Student: The target is a STAS/SEC14 domain-containing protein from Mesonia: MPRTSPIIVISNEISTVEIYESYAISTITEGLALDHEHIDWFSDLFDKYYPNTKFGYIANRVNAYSINPLTYYRTAQYKNLSAFAIVCKSQRQKDMAFYEKRFYNKPFNVFMEIENAINWVEETI

The starting binder is a nanobody, numbered sequentially along its chain: QVQLQESGGGLVQPGGSLRLSCAASGRTSNINIMSWFRQAPGKEREFVATAIPGSGRTFYADSVQGRFTVSRDNAKNTVYLQMNSLKPEDTAVYYCAINEPVRRIRDPDYWGQGTQVTVSS

A model of the two together, with the target as the first chain:
């Protein structure tokens, strides 16, 4: 499928986030330890760009970073977030993403190619 | 505080190739968004290509998709545009552009001087 460009790009010390009409693609900064304060930032971002619409989130794992898995229960409470996808570069990343899936009780899937994640999110929301 | 210097423009025959370079200096970082735009005589400046920082994902205007390739060297703060299969319609001044990290791609904060590309027999 032809790739459409994002509406807006936000880039800071936490992530580079590509905003699309019904989904966002996030590339977390190398070496970041994601914790509750970063979830607050993402929540504010999503309230700004997806205030009244269901949307999907795609974690594009280009960089190595860690996440406190307890933050997933907060993320799951965000009502308009309807699909959570992780795009991995390696089998090791894929194994870790499947471990993380256990902490998230809404639609969650793992992919090796970003286009497959986009398609799945668009079908699920 | 940001300076952009384009190079690599010139005269080329239809079907030819050119490689443009743009070096950024001053207050820049690897999280700034770097893009290529162009402006033909009598037309508005239009988006050509960008490479997203971090991910390295690339995006192109429909008119250049499949013919142009954008790439970025973060260590050199340099963005490149490889232009293949050039057409007379590609004749324009090509501008390098840079955004502050929280901006629309199509509304850059800083512009280079531009480099002329002319595709003519």

Where does it sit?

Tutor: Against the target's N-terminal loop and neighboring strands, around Pro6, Val9, Ser11 and Glu18. All structures and binding outcomes here are computed, not measured. Each design is compared with the parent, the best so far.

Student: What does Arg57→Tyr/Phe59→Leu do in CDR2?

Tutor: Arg57 forms a salt bridge with target Glu18 and a hydrogen bond to Tyr20; Phe59 covers target residues 4–6. Predicted binding is weaker, with no reliable placement. Tyrosine cannot replace the positive charge, which may contribute.

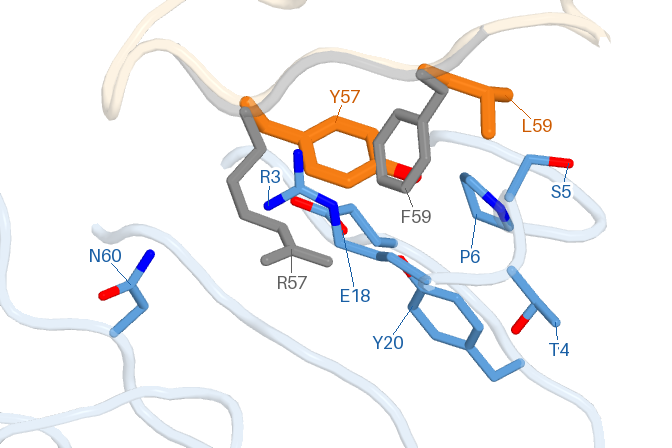
Arg57→Tyr/Phe59→Leu overlaid on the parent's pose near target Pro6, Glu18 and Tyr20, with old side chains gray, new ones orange and target residues blue. Only one of the repeated predictions is pictured each time, with dashes for its possible hydrogen bonds; the text follows the consensus of the predictions, so the two can differ.

Student: And Gly54→Phe/Thr58→Asp/Arg106→His?

Tutor: Gly54 grazes target Thr27 and Val62, Thr58 has no lasting contact, and CDR3's Arg106 hydrogen-bonds to target Ser5. The calculation disfavors these swaps and settles on no position. Phenylalanine might crowd glycine's space.

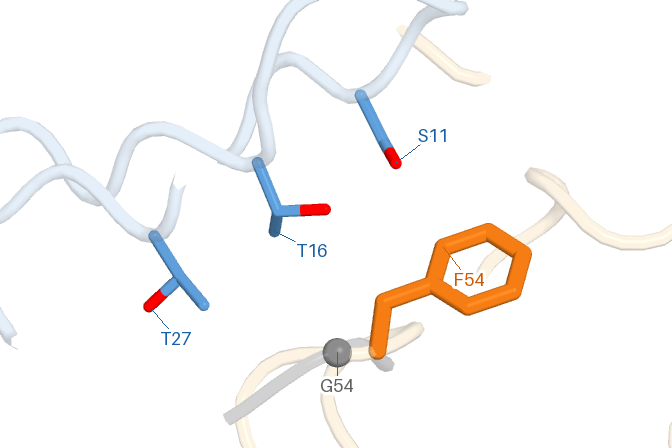
Gly54→Phe near target Ser11, Thr16 and Thr27.

Student: What about Arg57→Asn/Thr58→Asp?

Tutor: This again replaces target Glu18's salt-bridge partner and the noncontacting threonine. It is predicted to impair binding, leaving the pose uncertain. Removing a positive charge and adding a negative one probably suits that glutamate poorly.

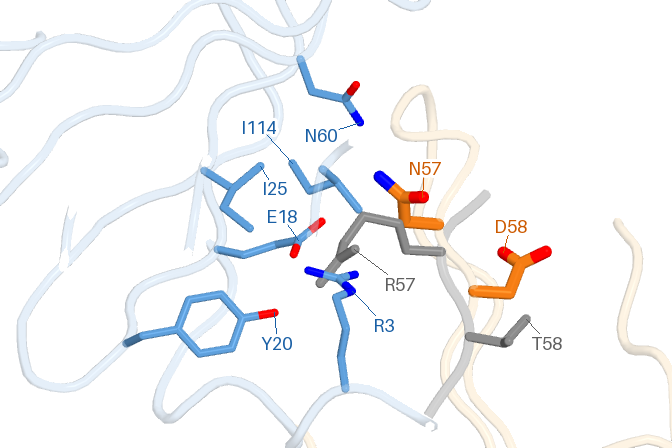
Arg57→Asn/Thr58→Asp near target Arg3, Glu18 and Tyr20.

Student: Ser55→Ala/Arg103→Lys?

Tutor: Ser55 rests against target Thr27, while Arg103 brushes target Ile8 and Val9. Predicted binding weakens, and no dependable pose emerges. Serine's hydroxyl may matter, but the contacts don't establish why.

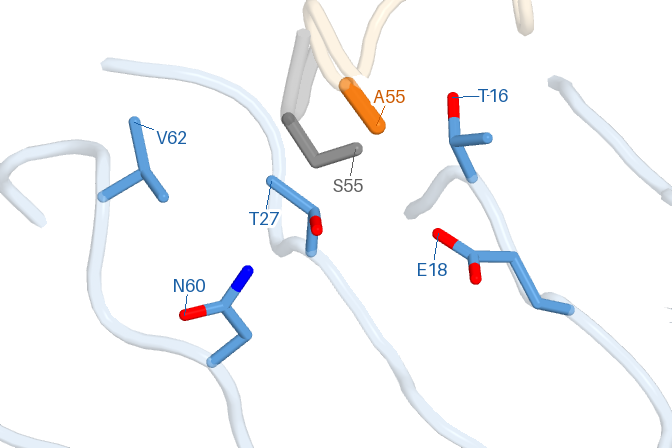
Ser55→Ala near target Glu18 and Thr27.

Student: How does Ser55→Asp/Pro101→Arg fare?

Tutor: Ser55 meets target Thr27; Pro101 lies against target Ser11, their backbones hydrogen-bonded. The pair is disfavored, with no clear docking. Aspartate could be repelled by nearby target Glu18.

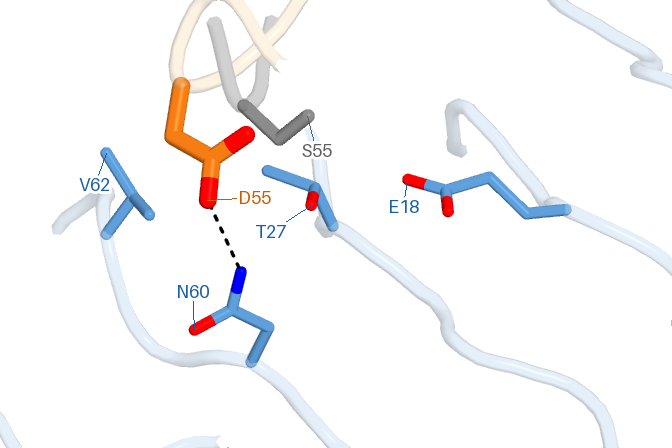
Ser55→Asp near target Glu18 and Thr27.

Student: And Ile52→His/Ser55→Gly?

Tutor: Ile52 lies against target Val9 and Glu18, and Ser55 against Thr27. Predicted binding is weaker and the placement unresolved. Polar histidine may cover the valine poorly, while glycine offers no side chain.

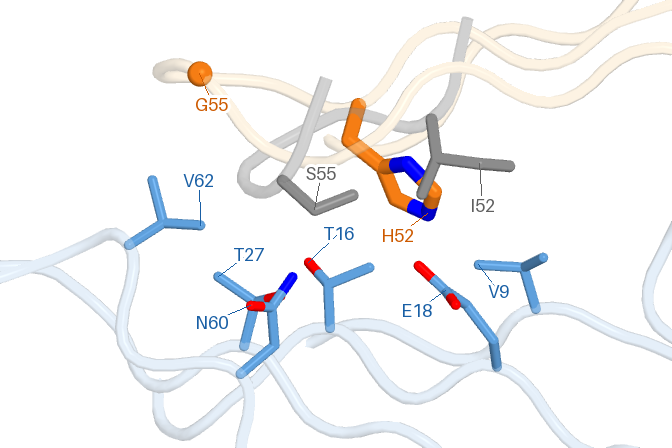
Ile52→His/Ser55→Gly near target Val9, Glu18 and Thr27.

Student: What of Phe59→Leu/Ile105→Val?

Tutor: Both old residues touch target Pro6, and Ile105 also reaches target Val9. These swaps are predicted to impair binding, without a trustworthy pose. Both remain nonpolar, so shape may be the issue.

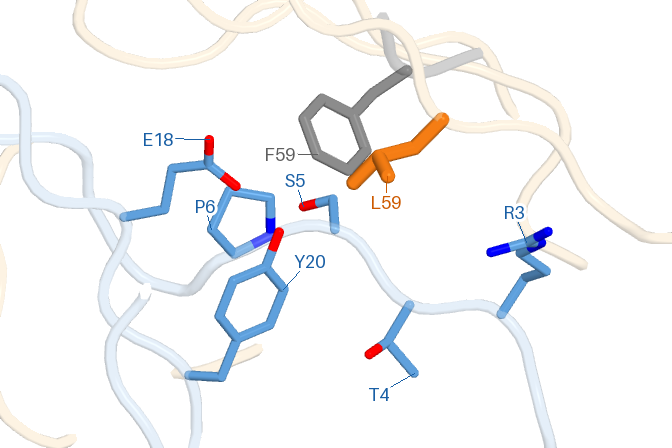
Phe59→Leu near target Thr4, Ser5 and Pro6.

Student: Ser55→Tyr/Pro101→Phe?

Tutor: Aromatic rings replace the residues beside target Thr27 and Ser11. The calculation disfavors them and cannot place the binder reliably. Either ring might be too bulky.

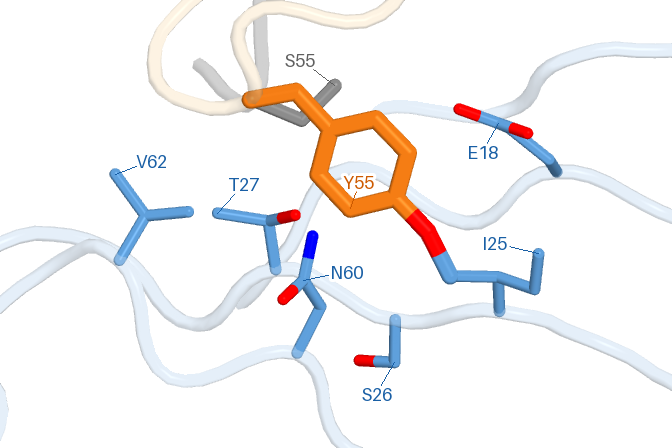
Ser55→Tyr near target Glu18, Ile25 and Thr27.

Student: How about Ile33→Arg/Pro101→Gly/Arg103→Tyr?

Tutor: CDR1's Ile33 contacts target Val9, Pro101 bonds to target Ser11, and Arg103 skims that strand. Predicted binding is weaker, with the pose in doubt. A charge against the nonpolar valine is one plausible cause.

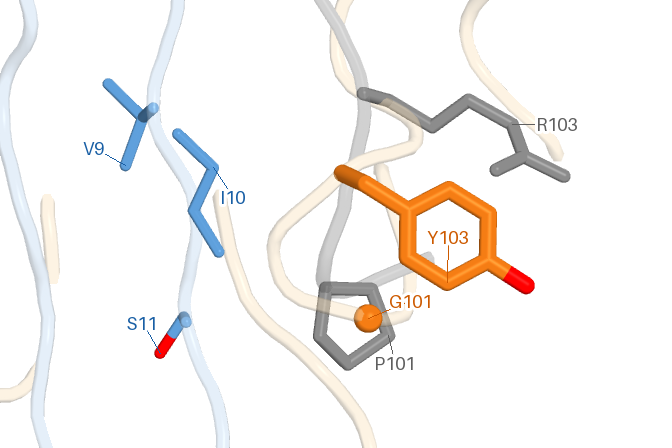
Arg103→Tyr/Pro101→Gly overlaid on the parent's pose beside target Val9, Ile10 and Ser11.

Student: And Phe59→Tyr/Arg104→His?

Tutor: Phe59 covers target residues 4–6, and Arg104 lightly touches target Ile7 and Ile8. This design is disfavored too, with no firm placement. The contacts offer no explanation.

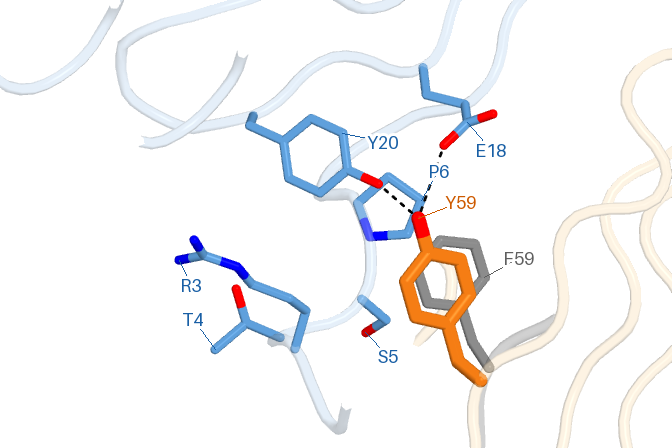
Phe59→Tyr near target Thr4, Ser5 and Pro6.

Student: What about Pro101→Asn/Val102→Ala/Arg103→Trp?

Tutor: These CDR3 residues follow the target strand: Pro101 at Ser11, Val102 against Ile10, and Arg103 brushing Ile8 and Val9. Predicted binding is stronger, making this the parent. Asn101 keeps the backbone bond, Ala102 touches only lightly, and Trp103 lies against target Val9, adding a backbone hydrogen bond to it. Better strand pairing and nonpolar cover probably outweigh the contacts lost by binder Ile105 and Arg106, though no single swap can be credited.

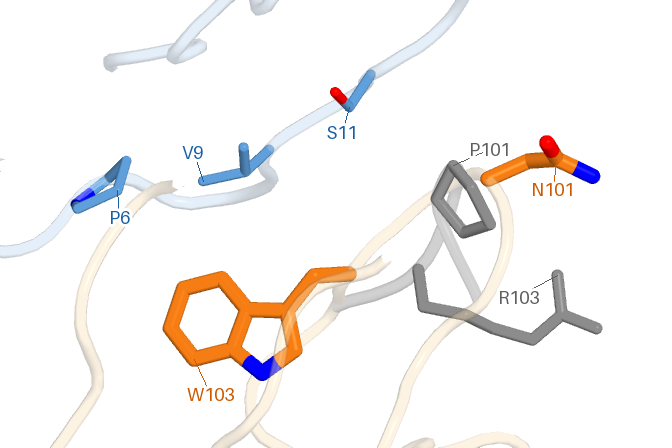
Pro101→Asn/Arg103→Trp beside target Pro6, Val9 and Ser11.

Student: Asn32→Ala/Pro108→Ala?

Tutor: Neither residue, in CDR1 or CDR3, touches the target consistently. The swaps are predicted to improve binding and are carried forward. Neither alanine makes steady contact, though binder Phe59 now reaches target Arg3. Any effect is presumably indirect, perhaps through loop shape.

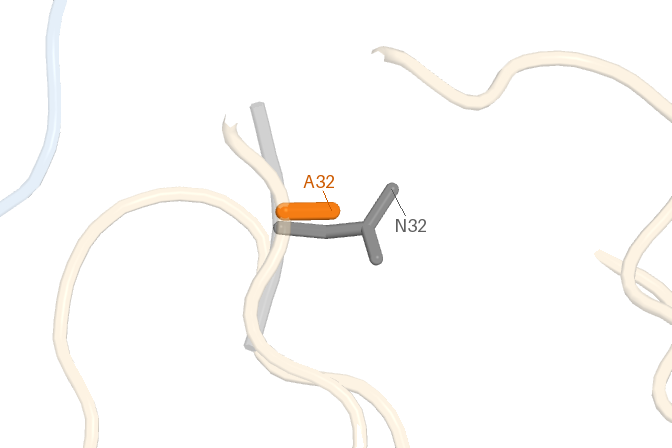
Asn32→Ala, with no target residue close enough to draw.

Student: And Ile31→Glu/Ile52→Phe/Thr58→Tyr?

Tutor: In this parent, Ile31 meets target Ser11 and Asn12, Ile52 covers target Val9, and Thr58 has a backbone hydrogen bond with target Arg3. Predicted binding is far weaker, and no convincing pose remains. Phenylalanine may fit poorly over the valine, but the other swaps could be responsible.

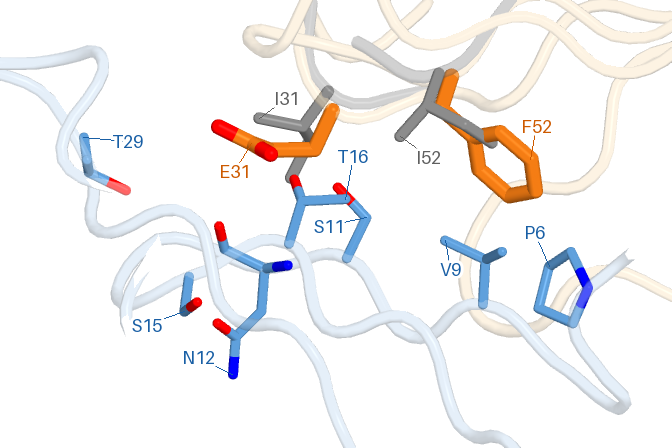
Ile52→Phe/Ile31→Glu overlaid on the parent's pose near target Val9, Ser11 and Asn12.

Student: What does Thr58→Ala/Phe59→Glu do?

Tutor: Thr58 bonds to target Arg3, and Phe59 touches target Arg3, Ser5 and Pro6. The calculation disfavors the pair. Ala58 keeps the backbone bond, while Glu59 still touches Pro6 and forms a salt bridge with Arg3. However, binder Ile52 trades target Val9 for Glu18, and binder Arg57 loses its bond to target Tyr20. The new bridge apparently cannot compensate.

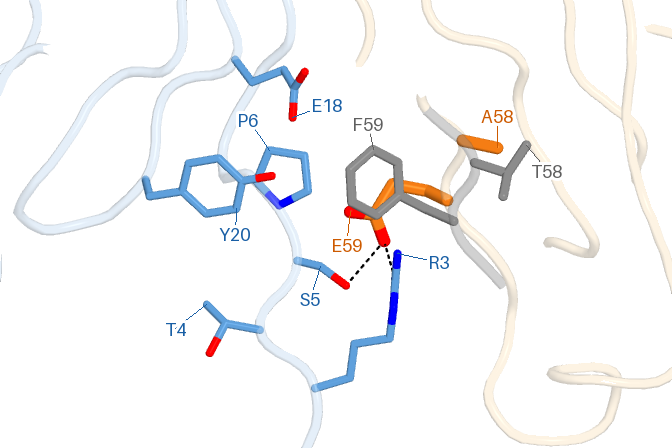
Phe59→Glu/Thr58→Ala near target Arg3, Ser5 and Pro6.

Student: Pro53→Val/Phe59→Met?

Tutor: Pro53 grazes target Ser11 and Thr16; Phe59 again spans target Arg3, Ser5 and Pro6. Predicted binding is far stronger, so this becomes the parent. Val53 makes no steady contact, and Met59 keeps only Pro6. Binder Ile52 adds target Glu18, and framework Phe47 and Ala61 gain target Pro2 and Met1, while binder Ile31 loses its contacts. Flexible methionine may let the target's N-terminus settle against the framework, although Val53 could contribute by reshaping CDR2.

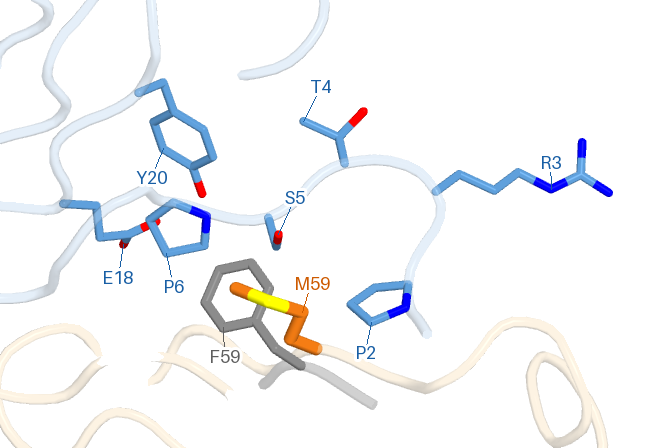
Phe59→Met near target Pro2, Arg3 and Pro6.

Student: How about Ser55→Met/Arg104→Met?

Tutor: Ser55 adjoins target Thr27, and Arg104 now lies along target Ile8. This is predicted to impair binding greatly, with no credible placement. Every design replacing Ser55 has lost, suggesting it suits a small hydroxyl group, though none changes it alone.

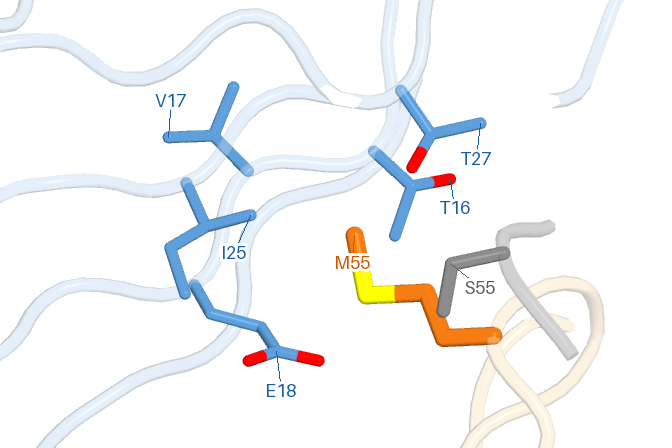
Ser55→Met near target Thr16, Glu18 and Thr27.

Student: And Ile33→Val/Ile52→Val?

Tutor: Both isoleucines contact target Val9, and Ile52 also meets target Glu18. Predicted binding is much weaker. The valines keep those contacts, but the pose shifts. Binder Ser55 leaves target Thr27 to hydrogen-bond with Glu18, while binder Arg57 no longer lies against Glu18 and Phe47 loses target Pro2. The shorter side chains probably draw the binder out of position.

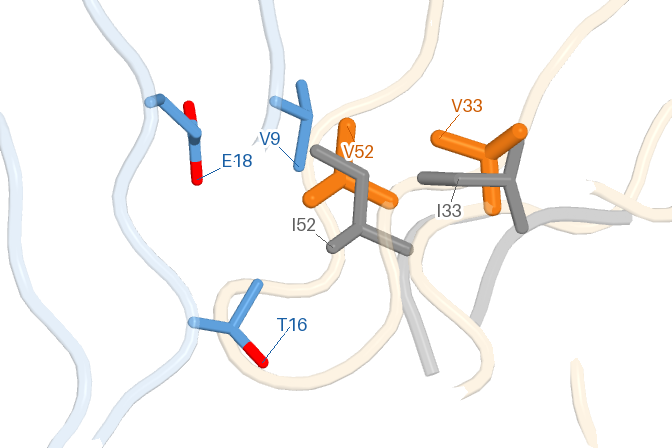
Ile52→Val/Ile33→Val near target Val9, Thr16 and Glu18.

Student: Which design is best overall?

Tutor: The one combining Asn32→Ala/Pro53→Val/Phe59→Met/Pro101→Asn/Val102→Ala/Arg103→Trp/Pro108→Ala. Its modelled interface is confident, and predicted binding is far stronger than at the start. Its sequence is: QVQLQESGGGLVQPGGSLRLSCAASGRTSNIAIMSWFRQAPGKEREFVATAIVGSGRTMYADSVQGRFTVSRDNAKNTVYLQMNSLKPEDTAVYYCAINENAWRIRDADYWGQGTQVTVSS

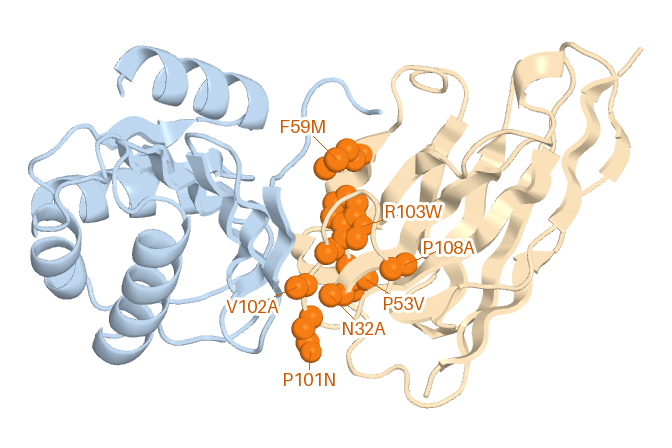
The final complex, with the target pale blue, the binder pale orange and side chains differing from the start as orange spheres.

Student: So what does this target want?

Tutor: The predictions favor nonpolar cover for target Val9 and Pro6, from binder Ile33, Ile52, Met59 and Trp103. They also favor pairing with the target's strand, with the backbones of binder Asn101 and Trp103 bonded to target Ser11 and Val9.

Around that core, they favor positive Arg57 opposite target Glu18 and small, polar Ser55 beside target Thr27. The target's first two residues rest against binder Phe47, Ala61, Ile105 and Arg106, while binder Asp62 forms a salt bridge with target Arg3.

They disfavor designs that shorten the two isoleucines over target Val9, substitute charged or aromatic residues for them, remove Arg57's charge or replace Ser55. Because the swaps come in groups, these preferences remain inferences.